# Side-chain swaps in a nanobody against a HepT-like protein

The target was a HepT-like ribonuclease domain-containing protein from Oscillatoriales. Its site was a largely helical surface of mixed polar, charged and hydrophobic residues.

Target sequence: MTFQFPTVVKERLQASPSQIAEFCQRWNIIELALFGSILRDDFRPESDIDILASFAPNICWNLFDFFQMQEQLETMLGRDVDLTQKQQINNPFSRTEILRTCHIIYSKNRSISSLYFSIKPANLTMQADNRNQAALWDMIEAIKQIMEFTTSLSCAEYRVNRMVQRAVEREFEILGEAARRISEEFRQANDDIDWRNIINLRNIIAHRYDRVEPDTLWNIIVTVLPGLLSQLELLLPPLPPDVELPD

Starting nanobody: EVQLLESGGGEVQPGGSLRLSCAASGFTSSFNLMSWYRQAPGKQREWVSVILNAANINYAESVKGRFTISRDNAKNTLYLQMSSLRAEDTAVYYCVRLANLEVDGEDEMFQYWGQGTLVTVKP

Predicted starting complex, target first:
């Protein structure tokens, strides 16, 4: 079965439709889609290719299998590939945006040409509000995880529990990285949140030469995070409905 | 030059009171998470209290109800009012602050410590 790509995808994708179809059949992929920069004007020759894969029901590939799939795609396409399984996207705002804007390049049950004609141009438009909403969700989830890890502990218990300390430190890094993804316009509109300090907290944790004092993070957990969580929850809109691929 | 300078330590009888002060200077950031820590002879350093603002204050269980943290933003000074002092409160008390400072064009967060002030509660 021969698939035809749109001109923009054809020029950027270094593989033929038959190569892609053979790969998908080998791994029991029912749908393969592109998303991210390959669909936009900011795509560069050194850019990674973001690929979304959906598998047949009852197929259980392990982590090693996913690594092999990614390597085979990288060999086929001649550049780095970020392979994502649809069911592994936990952020509902990111999931909705990816599914709204992705471009299907293989479908077991459909002609690729008919999929292209059914895709409206609006599906290729990135929404800035969804990026902020996805970042806000990541911030909220990170704070909730920190609080869940520590809610039954005293400061003294936290100080001697290195495993909880490392888990908390990682969640603070996630929190700061998510805050950095918030647009400047959104930050200015919500300047009652101290974005600069949230972002910079990761610097204390991420710096190779600085040891993170357990008491420092403990103080932030008990004094800063409850108020911050409340503020962020007021900014997050209702969760989007779960979006499934056609059929 | 950033500095934290503690004062107000000294000797006191059990059940007595002391007020510690920490003068902060050279900080340009409005974010001002400040804490008191203490270290008794032969023991690990322990957190005592933290303040972000008047509504966001917390205490270690061992001092809750006896110590009161406060600050004067106009004077850039942190206070610890200690009452009902016990022998186990004998320690060097440190003022600690998290603050942003620009380093090489990058905005960085640092933890700053004072030199400490000694509190001795006679047995």
């Amino acid at each position: 079965m021969t698939f035809q790509f749109p001109t923009v995808v054809k020029e950027r994708l270094q593989a033929s439709p038959s190569q892609i179809a053979e790969f998908c059949q080998r791994w029991n992929i029912i749908e393969l889609a592109l998303f991210g920069s390959i669909l936009r004007d900011d795509f560069r020759p050194e850019s990674d290719i973001d690929i979304l894969a959906s598998f047949a029901p009852n197929i259980c590939w392990n982590l090693f299998d996913f690594f092999q799939m990614q390597e085979q795609l990288e060999t086929m396409l001649g550049r780095d590939v970020d392979l994502t399984q649809k069911q592994q996207i936990n952020n509902p705002f990111s999931r909705t945006e990816i599914l709204r804007t992705c471009h299907i390049i293989y479908s077991k049950n459909r002609s690729i040409s008919s999929l292209y004609f059914s895709i409206k141009p609006a599906n290729l438009t990135m929404q800035a509000d969804n990026r902020n909403q996805a970042a806000l969700w990541d911030m909220i989830e990170a704070i909730k995880q920190i609080m869940e890890f520590t809610t039954s502990l005293s400061c003294a218990e936290y100080r001697v529990n290195r495993m909880v300390q490392r888990a908390v430190e990682r969640e603070f890094e996630i929190l700061g990285e998510a805050a950095r993804r918030i647009s400047e316009e959104f930050r200015q509109a919500n300047d009652d949140i101290d974005w600069r300090n949230i972002i910079n907290l990761r610097n204390i944790i991420a710096h190779r030469y600085d040891r993170v004092e357990p008491d420092t993070l403990w103080n932030i957990i008990v004094t800063v995070l409850p108020g911050l969580l409340s503020q962020l929850e007021l900014l997050l809109p209702p969760l989007p409905p779960d979006v499934e691929l056609p059929d | 030059e950033v500095q934290l300078l503690e004062s107000g330590g000294g000797e006191v009888q059990p059940g007595g009171s002391l007020r510690l002060s920490c003068a902060a200077s050279g900080f340009t950031s409005s974010f001002n998470l400040m804490s008191w820590y203490r270290q008794a002879p032969g023991k690990q350093r322990e957190w005592v209290s933290v303040i972000l603002n008047a509504a966001n204050i917390n205490y270690a269980e061992s001092v809750k109800g006896r110590f009161t943290i406060s600050r004067d933003n106009a004077k850039n000074t942190l206070y610890l009012q200690m009452s009902s002092l016990r022998a186990e409160d004998t320690a060097v008390y440190y003022c600690v602050r998290l603050a942003n400072l620009e380093v090489d064009g990058e905005d960085e967060m640092f933890q700053y410590w004072g030199q400490g002030t000694l509190v001795t509660v006679k047995p």

All structures and effects on binding were computed predictions, plausible but unmeasured. Numbering ran sequentially along each chain, without an antibody scheme. Each candidate was made from the baseline, the best design up to that point, and every swap was in the nanobody.

Candidate 1 changed asparagine 100 to aspartate in CDR3. Asn100 had rested against target Arg196 and hydrogen-bonded to target Asn197 and Asn200. Predicted engagement faded, and the baseline was kept. No reliable pose emerged, possibly because aspartate adds a charge and lacks the amide's ability to donate hydrogen bonds.

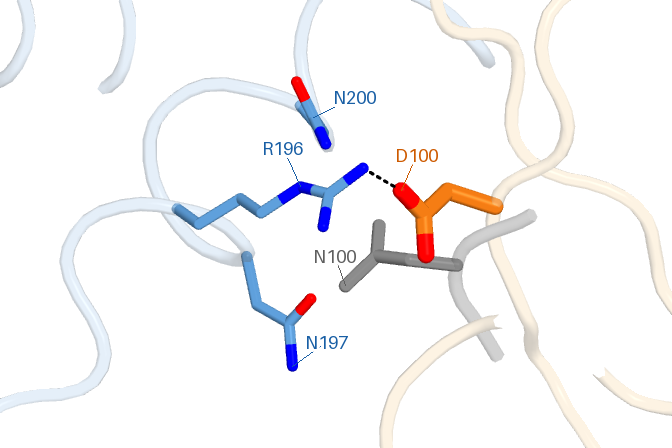
Asparagine 100 to aspartate, with the old side chain in gray, the new in orange, and target Arg196, Asn197 and Asn200 in blue. Only one of the repeated predictions is pictured each time, with dashes for its possible hydrogen bonds; only those that persist from model to model count as bonds in the text.

Candidate 2 changed serine 35 to threonine in CDR1, where the serine had hydrogen-bonded to target Asn219. Owing to this swap, the modelled complex strengthened, and the candidate became the baseline. Thr35 only grazed Asn219, but binder Leu33 gained contact with target Thr223 and Val224, and the backbone of binder Trp47 bonded to target Asp215. The benefit may have come from a small shift in seating.

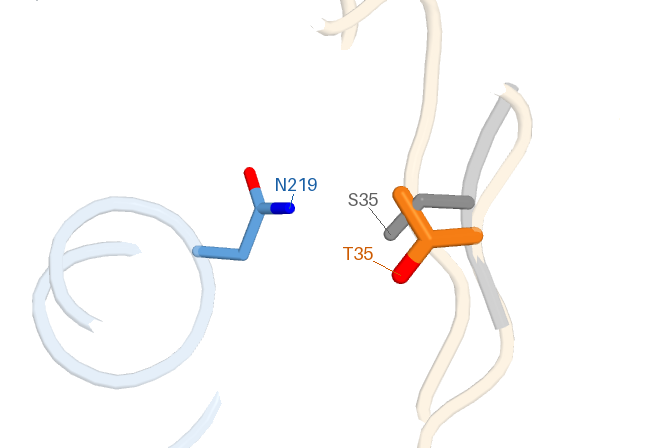
Serine 35 to threonine, beside target Asn219.

Candidate 3 changed methionine 109 to phenylalanine in CDR3. Met109 had lain against target Asn197, Asn200, Leu201 and Ile204. The baseline was predicted to be by far the better binder and was retained. Phe109 missed Leu201, and the contacts just gained by binder Leu33 and Trp47 disappeared, suggesting that the rigid ring disturbed the seating in this background.

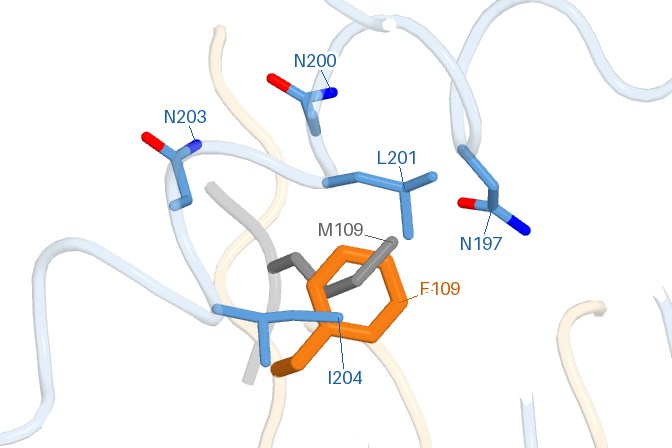
Methionine 109 to phenylalanine, among target Asn197, Asn200, Leu201, Asn203 and Ile204.

Candidate 4 combined asparagine 32 to aspartate in CDR1 with valine 50 to serine in CDR2. Asn32 had made no lasting target contact, while Val50 had touched target Asn219 and Thr223. Predicted engagement intensified, and both swaps were carried forward. Asp32 remained unengaged, whereas Ser50 kept the Thr223 contact and hydrogen-bonded to Asn219, as binder Thr35 now did too. A small hydroxyl side chain plausibly suited that amide, although neither swap was tested alone.

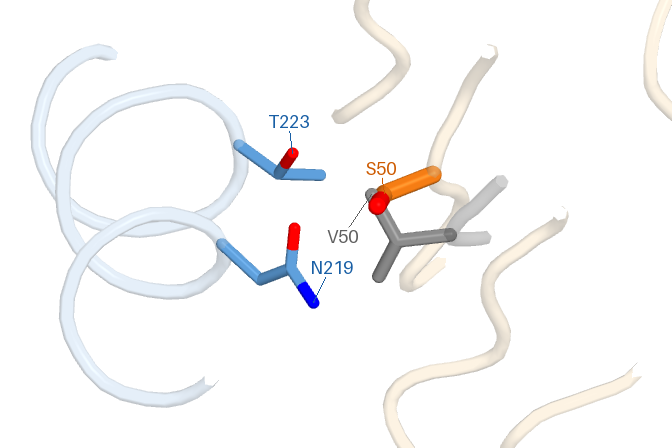
Valine 50 to serine, beside target Asn219 and Thr223.

Candidate 5 paired phenylalanine 31 to tyrosine in CDR1 with leucine 52 to isoleucine in CDR2. Phe31 had contacted target Asn197, and Leu52 target Val224. With these swaps the modelled complex weakened greatly, and both were dropped. Ile52 still met Val224, but Tyr31 left Asn197 for target Asp194 and a hydrogen bond to the backbone of target Asp191. The added hydroxyl may have drawn the ring out of place.

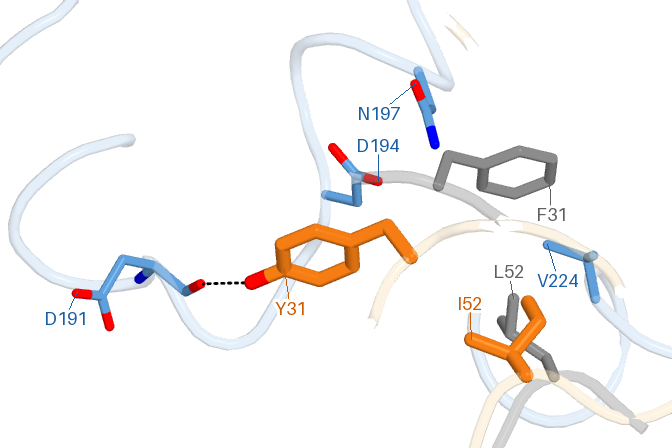
Phenylalanine 31 to tyrosine and leucine 52 to isoleucine, with target Asp191, Asp194, Asn197 and Val224.

Candidate 6 changed serine 30 to glutamate in CDR1 and serine 50 to aspartate. Ser30 had brushed target Asp194 and Asn197; Ser50 had bonded to target Asn219 and touched Thr223. The baseline was expected to bind far better and stayed. The candidate could not be placed reliably. Burying a charge at position 50, or repulsion between Glu30 and target Asp194, could have been responsible.

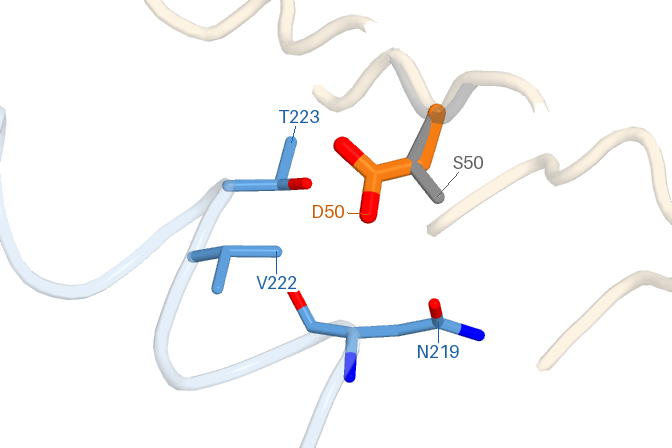
Serine 50 to aspartate, laid onto the baseline pose beside target Asn219, Val222 and Thr223.

Candidate 7 combined phenylalanine 31 to asparagine with asparagine 58 to leucine in CDR2. Phe31 had touched target Asn197, while Asn58 had leaned on target Val222 and hydrogen-bonded to its backbone. Predicted engagement declined, and neither swap was kept. Asn31 met target Asp194 and bonded through its own backbone to Asn197. Leu58 touched target Val222 and Thr223 but could not supply the former hydrogen bond. That loss, the missing ring or reduced packing by binder Leu33 may have mattered.

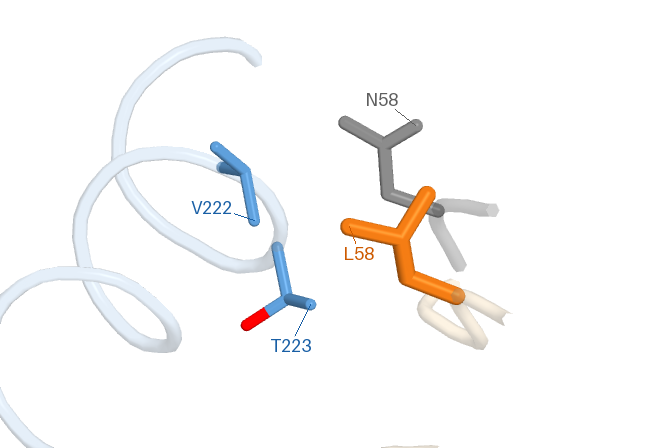
Asparagine 58 to leucine, beside target Val222 and Thr223.

Candidate 8 changed glutamate 108 to arginine in CDR3, where the glutamate had only skimmed target His207. The modelled complex held about as before, and the baseline was unchanged. Arg108 found no consistent partner, so the position was probably too peripheral for a charge reversal to matter.

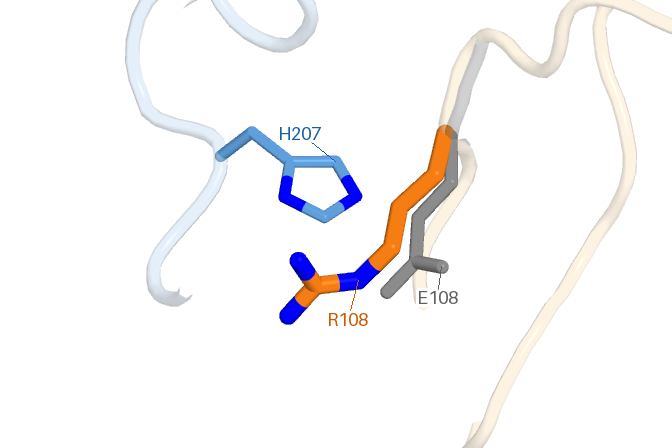
Glutamate 108 to arginine, near target His207.

Candidate 9 paired leucine 52 to threonine with phenylalanine 110 to tyrosine in CDR3. Leu52 had rested on target Val224, and Phe110 had lacked a stable target contact. The baseline remained much the better predicted binder. Thr52 scarcely reached target Thr223 and Val224, Tyr110 stayed unengaged, and binder Arg45 lost its salt bridge to target Asp215. Reduced hydrophobic cover of Val224 was one plausible cause.

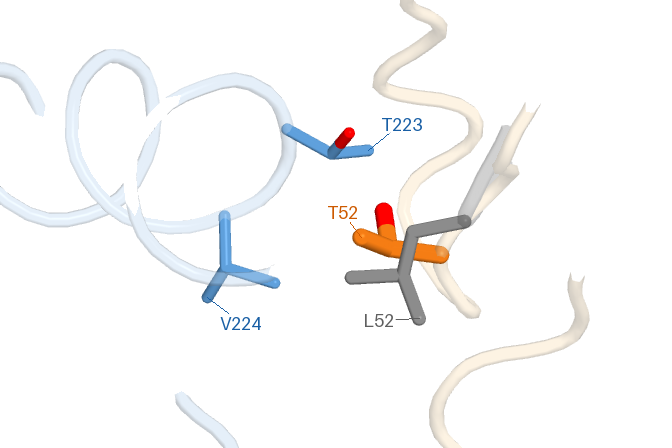
Leucine 52 to threonine, beside target Thr223 and Val224.

Candidate 10 changed threonine 35 to serine and methionine 109 to phenylalanine. In this baseline, Thr35 had hydrogen-bonded to target Asn219, and Met109 had touched only target Ile204. Owing to the pair, the modelled complex strengthened, and both entered the baseline. Ser35 kept the bond, Phe109 lay against target Asn200, Leu201 and Ile204, and binder Phe31 gained target Leu201 and Val224. Given candidate 3, the ring's value apparently depended on its background, which now held Asp32, Ser35 and Ser50.

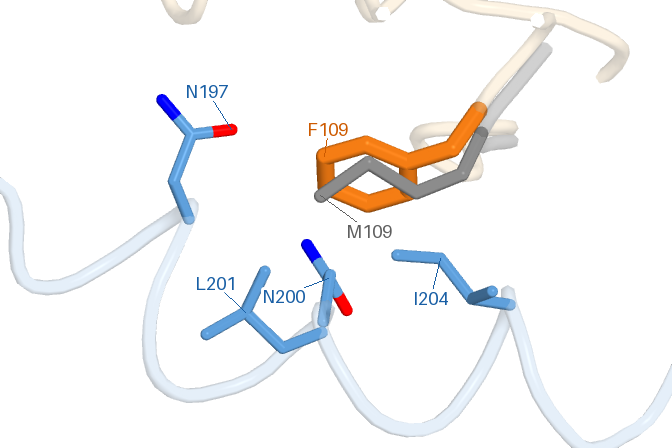
Methionine 109 to phenylalanine, among target Asn197, Asn200, Leu201 and Ile204.

Candidate 11 combined leucine 33 to phenylalanine in CDR1 with phenylalanine 109 to arginine. Leu33 had nestled among target Asn219, Ile220, Thr223 and Val224, and Phe109 against target Asn200, Leu201 and Ile204. Predicted engagement fell sharply, and the baseline stood. No dependable pose was found, perhaps because of crowding at position 33 or a charge facing the hydrophobic patch at 109.

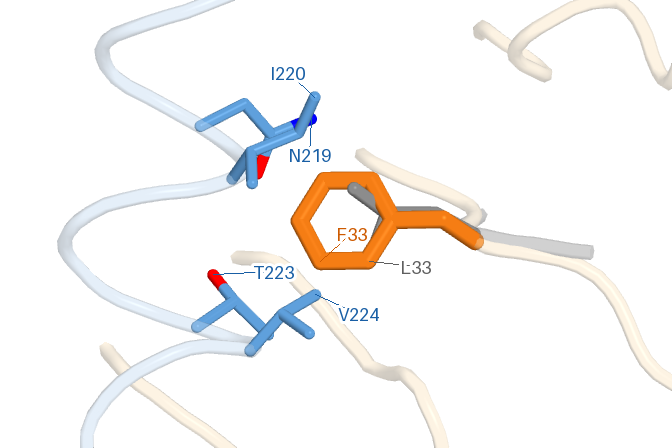
Leucine 33 to phenylalanine, laid onto the baseline pose among target Asn219, Ile220, Thr223 and Val224.

Candidate 12 changed serine 50 to valine and, in CDR3, valine 103 to glutamate. Ser50 had bonded to target Asn219 and touched Thr223; Val103 had lacked a regular target partner. The modelled complex weakened, and both swaps were discarded. Val50 touched the same residues, but neither it nor binder Ser35 bonded to Asn219, while Glu103 merely grazed target Arg211. Like candidate 4, this suggested a benefit from serine at 50 without isolating it.

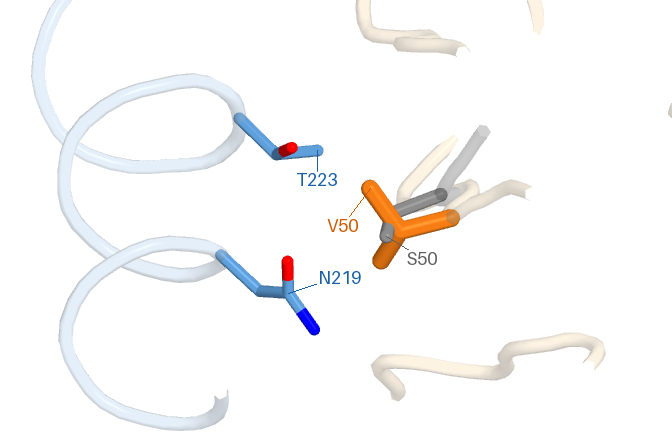
Serine 50 to valine, beside target Asn219 and Thr223.

Candidate 13 changed phenylalanine 109 to tyrosine, where the ring had covered target Asn200, Leu201 and Ile204. The baseline was matched in predicted binding and was retained. Tyr109 hydrogen-bonded to target Asn197, but binder Asn100 lost its own bond there, and both Tyr109 and binder Phe31 lacked contact with Leu201. Gains and losses seemed to cancel.

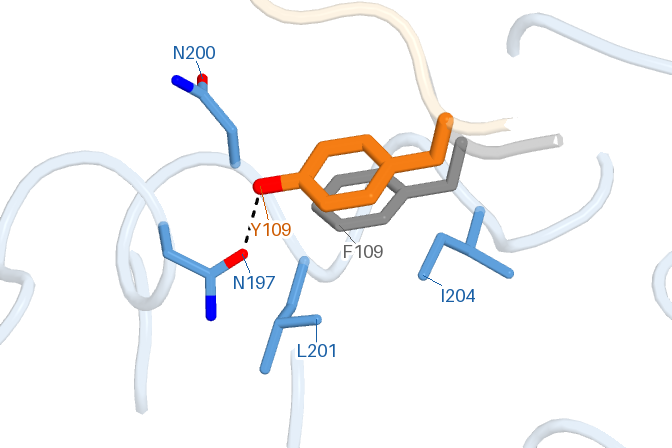
Phenylalanine 109 to tyrosine, among target Asn197, Asn200, Leu201 and Ile204.

Candidate 14 paired leucine 52 to serine with phenylalanine 110 to tyrosine. Leu52 had contacted target Val224, while Phe110 had made no persistent contact. Predicted engagement faded markedly, and neither swap was adopted. Ser52 only brushed target Thr223 and Val224, although Tyr110 met target Arg211 and binder Glu108 formed a salt bridge with it. Losing leucine was again a likely cause, but Tyr110, shared with candidate 9, could not be excluded.

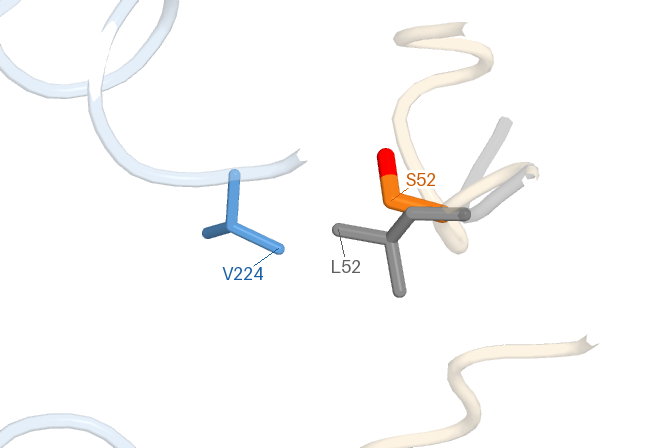
Leucine 52 to serine, beside target Val224.

Candidate 15 changed phenylalanine 31 to valine and, in CDR3, aspartate 107 to histidine. Phe31 had touched target Asn197, Leu201 and Val224; Asp107 had formed a salt bridge with target Arg196 and hydrogen bonds with target Asn200 and Asn203. The modelled complex weakened greatly, leaving the baseline in place. Val31 just reached target Asp194. His107 hydrogen-bonded to Arg196 but lost the salt bridge and the Asn200 bond. Either the smaller side chain at 31 or the missing charge could have explained the decline.

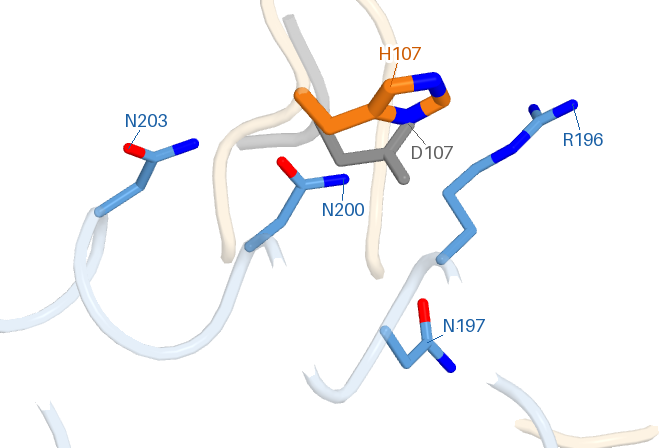
Aspartate 107 to histidine, with target Arg196, Asn197, Asn200 and Asn203.

The best design overall was candidate 10, which differed from the start by asparagine 32 to aspartate, valine 50 to serine and methionine 109 to phenylalanine. It was predicted to bind far better than the start, with moderate confidence in its modelled interface.

Final nanobody: EVQLLESGGGEVQPGGSLRLSCAASGFTSSFDLMSWYRQAPGKQREWVSSILNAANINYAESVKGRFTISRDNAKNTLYLQMSSLRAEDTAVYYCVRLANLEVDGEDEFFQYWGQGTLVTVKP

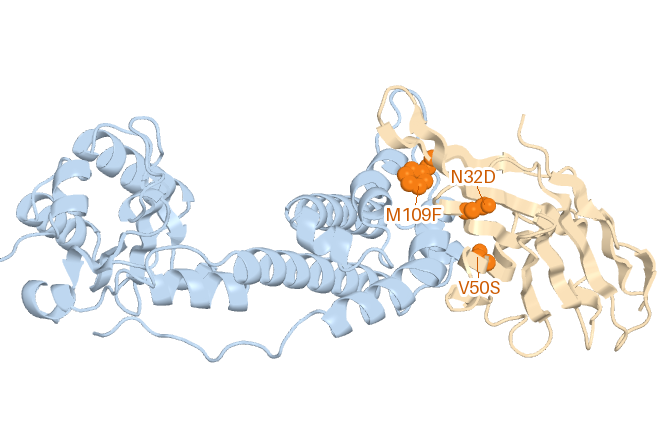
The whole final complex, with the target in pale blue, the binder in pale orange and the side chains that differ from the start as orange spheres.

The predictions favored a binder that covered target Leu201, Ile204, Ile220 and Val224 with hydrophobic side chains: phenylalanine at 31, leucines at 33 and 52, and, in a suitable background, phenylalanine or tyrosine at 109. They also favored small hydroxyl residues at 35 and 50, facing target Asn219. Around this core, binder Asn100 bonded to target Asn197, binder Asn58 to the backbone of target Val222, and binder Asp107 paired with target Arg196. The binder's framework residues Tyr37, Arg45 and Trp47 added contacts but were never varied, while position 108 tolerated charge reversal.

The predictions disfavored aspartate at 100. On the less certain evidence of paired swaps, they also argued against replacing Phe31, Leu52 or Asp107, enlarging Leu33, and placing a charge at 50 or 109.